Substitutions in a nanobody against a Pedobacter DUF3060 protein

The target, a DUF3060 domain-containing protein from Pedobacter, possibly one domain of it: MNVVGSSINVVITGNCNSIKVTGAGIKVKAQGVKVIRIQGADSGVTYTSSPNKNGKAISSVSGAASYVTKVK

The starting nanobody binder, numbered sequentially along its chain: QVQLVESGGGLVQPGGSLRLSCAASGFTISDYDIGWFRQDPGKEREFVAALIVRVGIIAYADSVKGRFTISRDNAKNTLYLQMNNPKPEDTAVYYCARGEEGGGFGLYKNFGYWGQGTQVTVSS

Co-folded model of the target and the binder:
């Protein structure tokens, strides 16, 4: 699943295998996810669960002030 | 030929409700990413909600999550946006749009087919 653009705040319903973020100022609130890729600045993905063995998404972050965070 | 025709816009009071419709022709709406964008005069179009068909999920702009609901009726080939508890900042022209193959969502430039739009005005 690809989120592309700038200054976008998105909430995803349901679970997905992968999230790719491309751009700047993109914030994504997700549920279950396996893989997260961020190619952009000031962008982040928060997620609640992962089916991976350690319960965490495999993440790759490229860009200043960008993040991936598992929440509650 | 691909066509998207929005309807259902109008004046609504804060806290009320309104349902927008987008009648699609020339393609089957269950085969493509499809969604709603909105635009204030002089600004770029802003993402509102989309059905992401390849992974079977729904995405919302955070500003509308819990208030707006996107849905479709495949038999009528029609997309809907249910707008509950609208606020003055939701005042805009609302557009229905179809995604292109292999594209992302979130930015209006990734969508290739558009309706003419329907005005929604939320009184203050």
């Amino acid at each position: 699943m690809n989120v592309v653009g700038s200054s976008i705040n998105v909430v995803i319903t349901g679970n997905c295998n992968s999230i790719k973020v491309t751009g700047a100022g993109i914030k994504v609130k997700a549920q279950g996810v396996k893989v997260i890729r961020i190619q952009g600045a000031d962008s982040g993905v928060t997620y609640t669960s992962s089916p991976n063995k350690n319960g965490k998404a495999i993440s790759s972050v490229s860009g200043a002030a960008s993040y991936v965070t598992k929440v509650k | 030929q691909v066509q998207l025709v929005e309807s259902g816009g109008g004046l609504v009071q804060p806290g009320g409700s309104l349902r927008l419709s987008c009648a699609a022709s020339g393609f089957t709406i269950s085969d493509y990413d499809i969604g709603w964008f909105r635009q204030d005069p002089g600004k770029e179009r802003e993402f509102v909600a989309a059905l992401i068909v390849r992974v079977g999920i729904i995405a919302y702009a955070d500003s509308v999550k819990g208030r707006f609901t996107i849905s479709r009726d495949n038999a009528k080939n029609t997309l809907y946006l249910q707008m509950n508890n609208p606020k003055p900042e939701d005042t805009a022209v609302y557009y229905c749009a179809r995604g292109e193959e292999g594209g992302g969502f979130g930015l209006y430039k990734n969508f290739g087919y558009w309706g003419q739009g329907t005005q929604v005005t939320v009184s203050s």

Every structure and every change in binding here is a computed prediction, not a measurement.

Are the binder substitutions D33N, I58T and E101A bad news? In CDR2, I58 hydrogen-bonds through its backbone to target T13, while D33 in CDR1 and E101 in CDR3 have no lasting contact. No, together they greatly improve predicted binding, and this design becomes the parent. The binder shifts: T58 pairs backbones with target V11, G56 takes over target T13, and framework F47 meets target I8. Binder Y60 gives up its contacts with V11 and T13, and D62 its backbone bond to target N9. The strands seem to pair in a better register, though no single substitution can be credited.

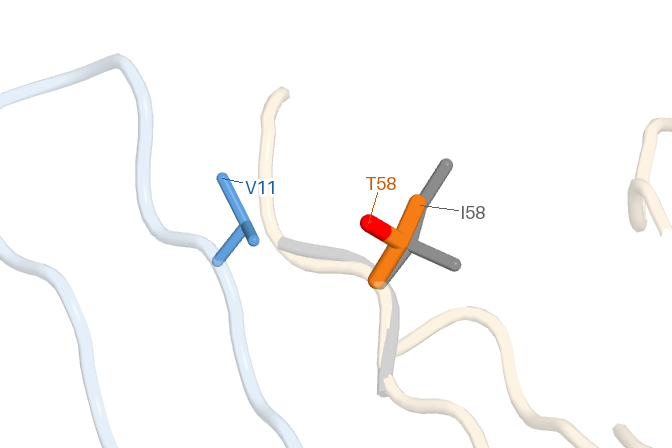
I58T beside target V11, with the old binder laid onto the new pose; in the close-ups, old side chains are gray, new ones orange and target residues blue. Each close-up shows one of several predicted models, with close polar atoms joined by dashes; the discussion ignores those that don't recur across predictions.

Is the combination G56L, A59F and F105S harmful or helpful? In CDR2, G56 bonds to target T13 and A59 rests against target V10. In CDR3, F105 covers target M1, N2, V3 and V10 and pairs backbones with N2 and V4. Very harmful, apparently: the model finds no reliable binding position. Losing the ring or crowding V10 could be responsible, but the three effects cannot be separated.

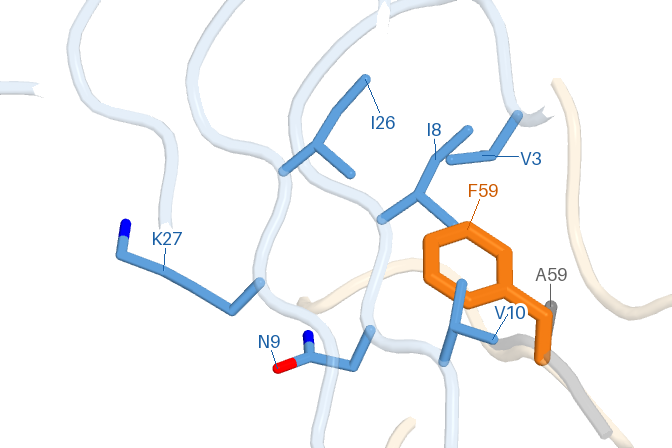
A59F, laid onto the parent's pose, near target V3, I8, V10 and I26.

How does N110R fare, given that this CDR3 asparagine only grazes target V4? Far worse than the parent, by prediction, with no dependable placement on the target. So light a contact does not explain this; perhaps a long, charged arginine disturbs the loop's shape.

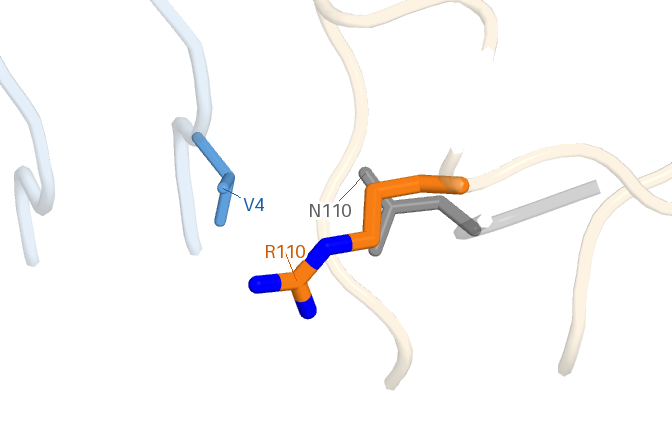
N110R beside target V4.

Would F105N bind better or worse, with a small amide replacing the binder's ring against target M1, N2, V3 and V10? Much worse, the prediction says, and no convincing complex emerges. A polar amide is probably a poor cover for this largely hydrophobic patch.

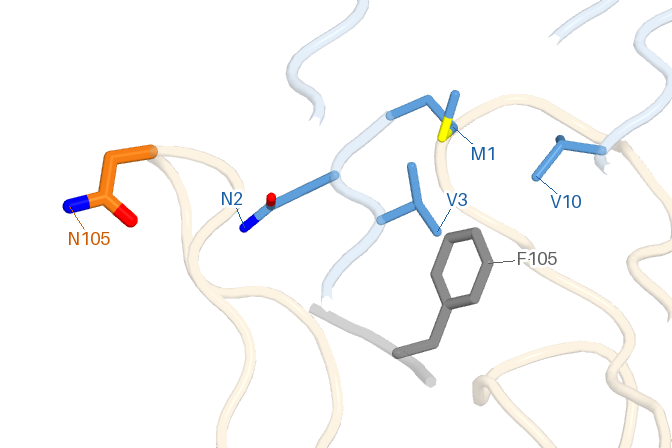
F105N, laid onto the parent's pose, with target M1, N2, V3 and V10.

Should we worry about G56S, when the binder's glycine makes backbone hydrogen bonds to target T13? No, it should enhance binding, and it is carried forward in the new parent. Serine keeps the same bonds, so the contacts do not explain the gain. Being less flexible than glycine, it may steady the backbone for pairing.

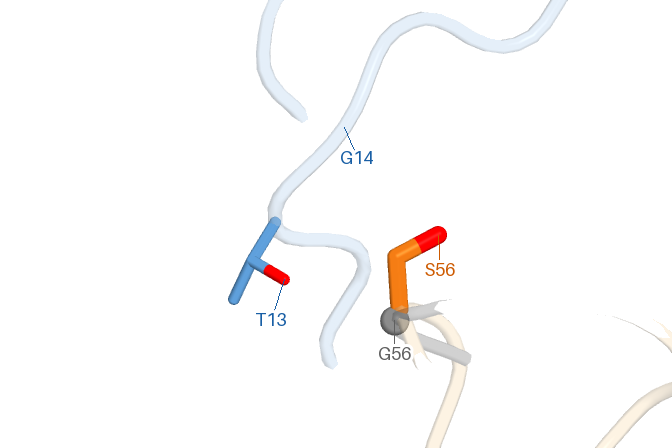
G56S beside target T13 and G14.

Is L107W bad news, where the CDR3 leucine lies against target V4 and G5? Yes, predicted binding falls sharply, and the binder has no trustworthy position. The bulky indole is also hydrophobic, but probably cannot fit where leucine does.

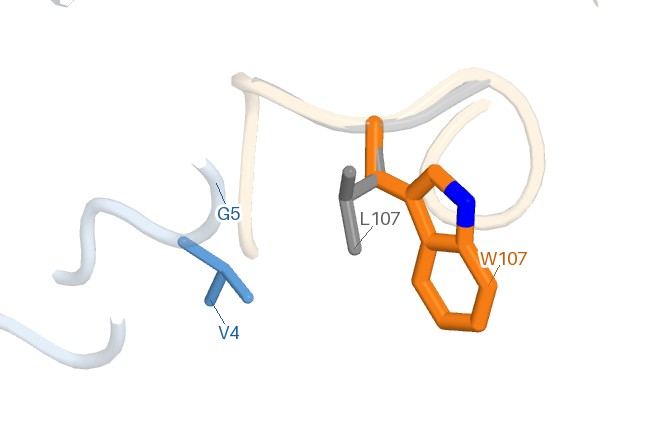
L107W, laid onto the parent's pose, with target V4 and G5.

Do T58N, G103D and G106L harm or help? Binder T58 pairs backbones with target V11; in CDR3, G103 brushes target N2, and G106 brushes target V4 and I8. Together they appear to do great harm, leaving no credible modelled complex. Asparagine suits a strand less well than threonine, and the glycines may allow a close approach, but any of the three could be responsible.

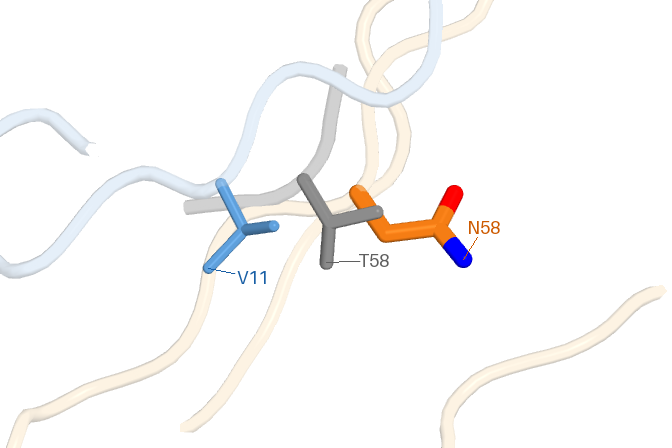
T58N beside target V11.

How does S56T compare with the parent, whose serine bonds through its backbone to target T13? About equally in the prediction, so serine stays. Threonine makes the same bonds, which suggests that its extra methyl group neither obstructs the pairing nor adds to it.

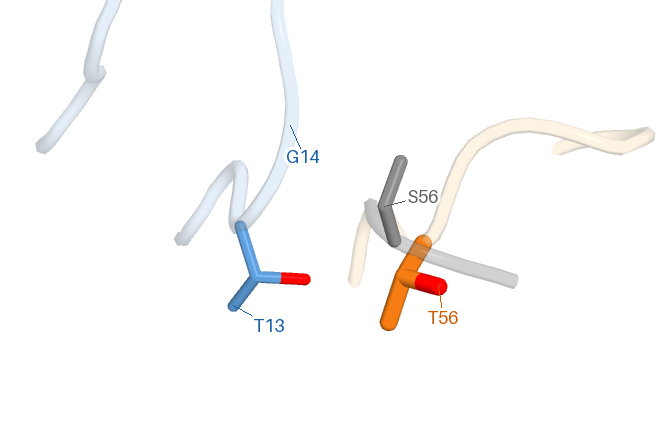
S56T beside target T13 and G14.

Would you expect F105Y to bind better or worse, when it adds just a hydroxyl to the binder's ring against target M1, N2, V3 and V10? Predicted binding is far worse, and no reliable arrangement is found. Being aromatic is apparently not enough: the hydroxyl may lack room or a hydrogen-bond partner.

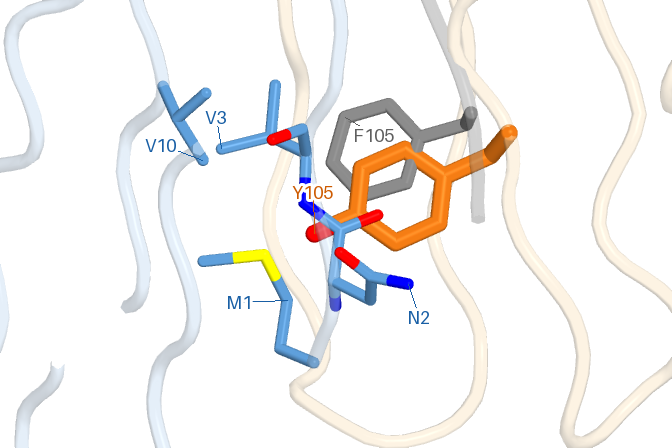
F105Y, laid onto the parent's pose, with target M1, N2, V3 and V10.

Might G103L, G104R and F105L wreck binding? Both binder glycines lightly touch target N2, and F105 spans target M1, N2, V3 and V10. Yes, binding is predicted to worsen greatly. L103 now meets M1 and pairs backbones with N2, and R104 leans against N2. L105 keeps its backbone bonds to target N2 and V4, but its side chain reaches only V3. The new contacts seem not to make up for the lost ring and glycines.

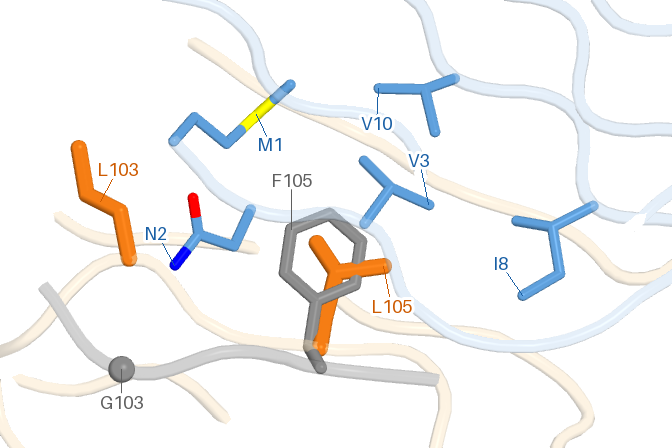
F105L and G103L with target M1, N2, V3, I8 and V10.

Is V55G bad news, removing a CDR2 side chain that has no persistent contact with the target? No, it is good news for predicted binding, and this design becomes the parent. Glycine makes no steady contact either, so the benefit is presumably indirect, perhaps an easier turn just before binder S56.

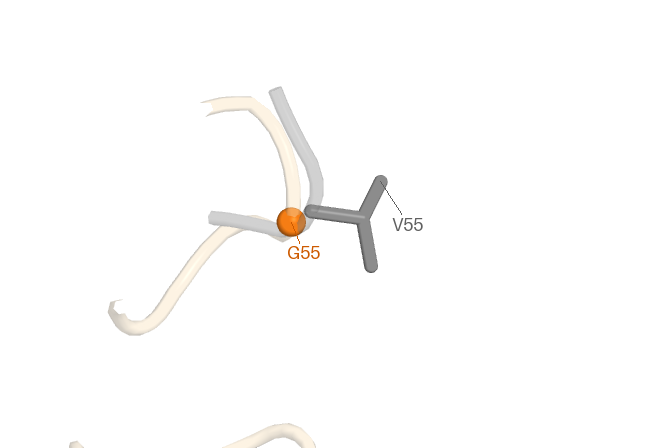
V55G, with no target residue close enough to draw.

Is G106A harmful or helpful, at a binder glycine that just skims target V4 and I8? Very harmful, the model suggests. Alanine settles against I8, but three other contacts disappear: binder F47 with target I8, A59 with V10, and F105 with M1. Even one methyl group seems to wedge the surfaces apart.

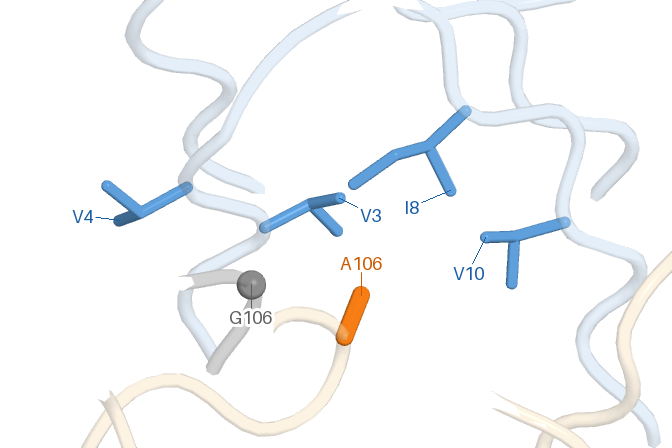
G106A among target V3, V4, I8 and V10.

How does K109S fare, when this CDR3 lysine has no lasting contact with the target? Far worse than the parent, as computed. Serine has none either, so the contacts offer no explanation. The lysine may support the loop's conformation or contribute a useful charge.

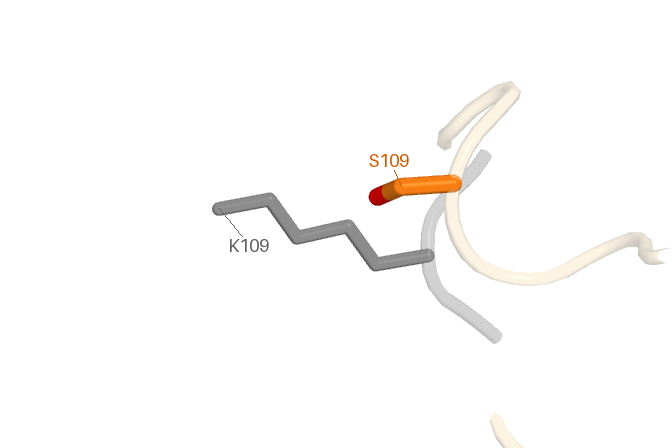
K109S, with no target residue close enough to draw.

Does F105V bind better or worse, with a short, branched side chain replacing the binder's ring over target M1, N2, V3 and V10? Worse; predicted binding drops. Valine keeps the backbone bonds to target N2 and V4 but none of the side-chain packing. Binder I52 now reaches M1, while A59 loses V10. Valine suits a strand but is probably too small to fill this space.

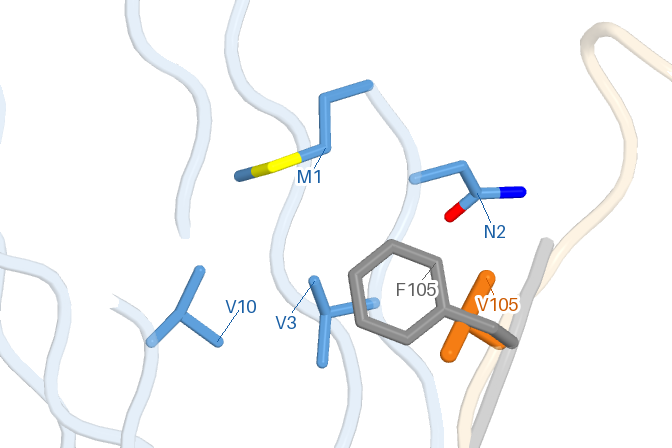
F105V with target M1, N2, V3 and V10.

Should I57V, E100S and K109S worry us? In CDR2, I57 nestles against target M1 and I12, while the two CDR3 residues make no steady contact. Yes, binding is predicted to be much poorer, with no dependable complex. K109S was very damaging alone and could account for this, so we learn little about the other two.

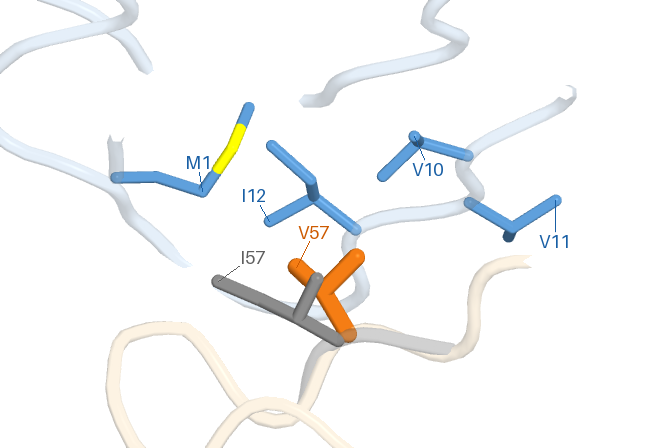
I57V, laid onto the parent's pose, with target M1, V10, V11 and I12.

Are I57V, G106A and F111Y bad news? Binder I57 contacts target M1 and I12, G106 grazes target V4 and I8, and F111 in CDR3 has no regular contact. Yes, the predicted loss is large. V57 keeps both partners, Y111 gains none, and A106 presses on I8. Binder F105 loses its packing against target N2 and its backbone bonds to N2 and V4. Given its effect alone, G106A is the likeliest cause.

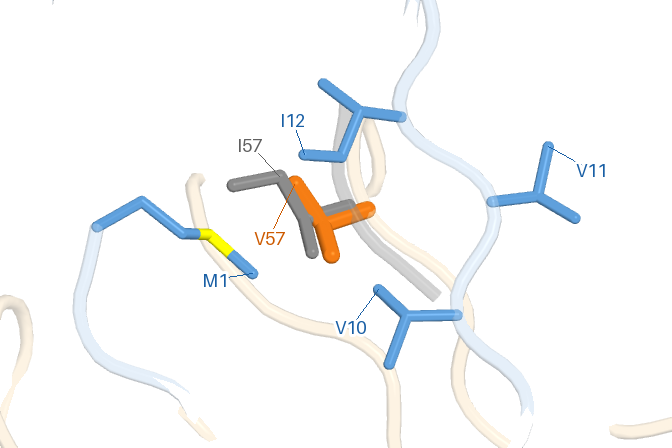
I57V with target M1, V10, V11 and I12.

Is I57V by itself harmful or helpful, shortening the binder side chain that meets target M1 and I12? Neither, apparently, and the parent keeps isoleucine. Valine reaches both residues in the model, so either branched hydrophobic side chain seems adequate. The losses in the two combinations therefore probably came from the other substitutions.

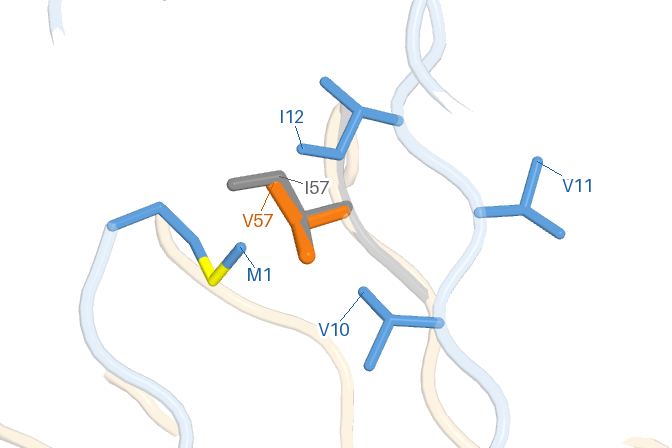
I57V alone, beside target M1, V10, V11 and I12.

How does F105L fare by itself, in place of the binder's ring against target M1, N2, V3 and V10? Far worse than the parent, by prediction. Leucine preserves the backbone bonds to target N2 and V4 but packs against V3 alone, suggesting that the ring's broad coverage matters. The contacts do not explain why leucine loses more than the smaller valine.

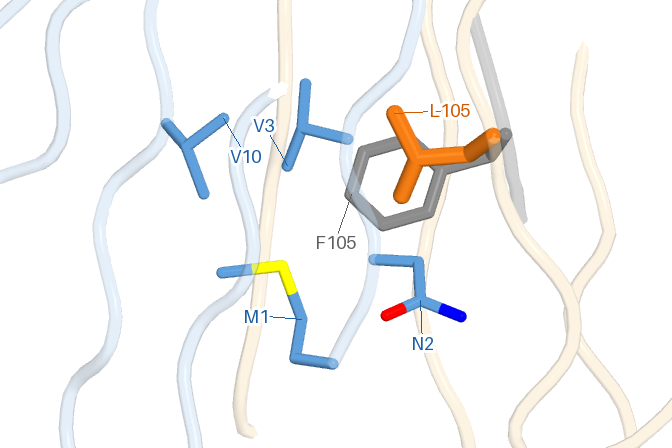
F105L with target M1, N2, V3 and V10.

The best design overall carries D33N, V55G, G56S, I58T and E101A. It is predicted to bind far better than the starting nanobody, and its interface is modelled with confidence.

Its sequence: QVQLVESGGGLVQPGGSLRLSCAASGFTISDYNIGWFRQDPGKEREFVAALIVRGSITAYADSVKGRFTISRDNAKNTLYLQMNNPKPEDTAVYYCARGEAGGGFGLYKNFGYWGQGTQVTVSS

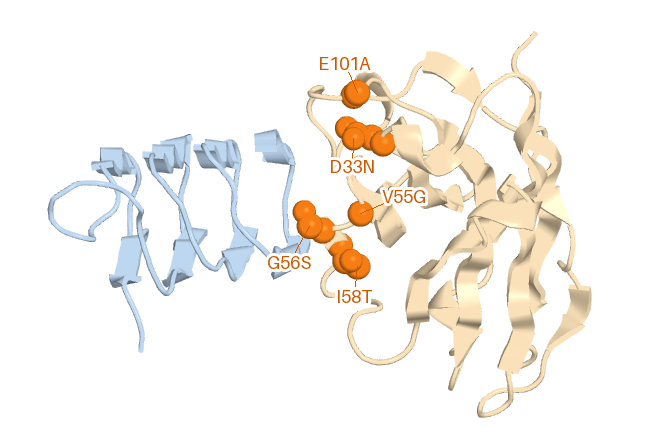
The whole final complex, with the target pale blue, the binder pale orange and side chains that differ from the start as orange spheres.

What, then, does this target want? The predictions favor a binder that pairs backbones with two stretches of it. Binder S56, T58, Y60 and D62 run along target T13, V11, N9 and S7, with D62 and K65 adding hydrogen bonds to N9, while binder F105 pairs with target N2 and V4. Position 56 does well with serine or threonine, helped by glycine at 55.

Around those bonds, the predictions favor closely fitted hydrophobic side chains. The binder wants phenylalanine at 105 for target M1, N2, V3 and V10, isoleucine or valine at 57 for M1 and I12, and leucine at 107 for V4 and G5. Binder F47 and A59 complete the packing, against target I8 and V10, though neither was varied alone.

The predictions argue against smaller or more polar replacements for F105, tyrosine included, and against even a methyl group at binder position 106. Tryptophan at 107, serine at 109 and arginine at 110 are also best avoided, so a CDR3 residue that makes little or no contact cannot be assumed free to change.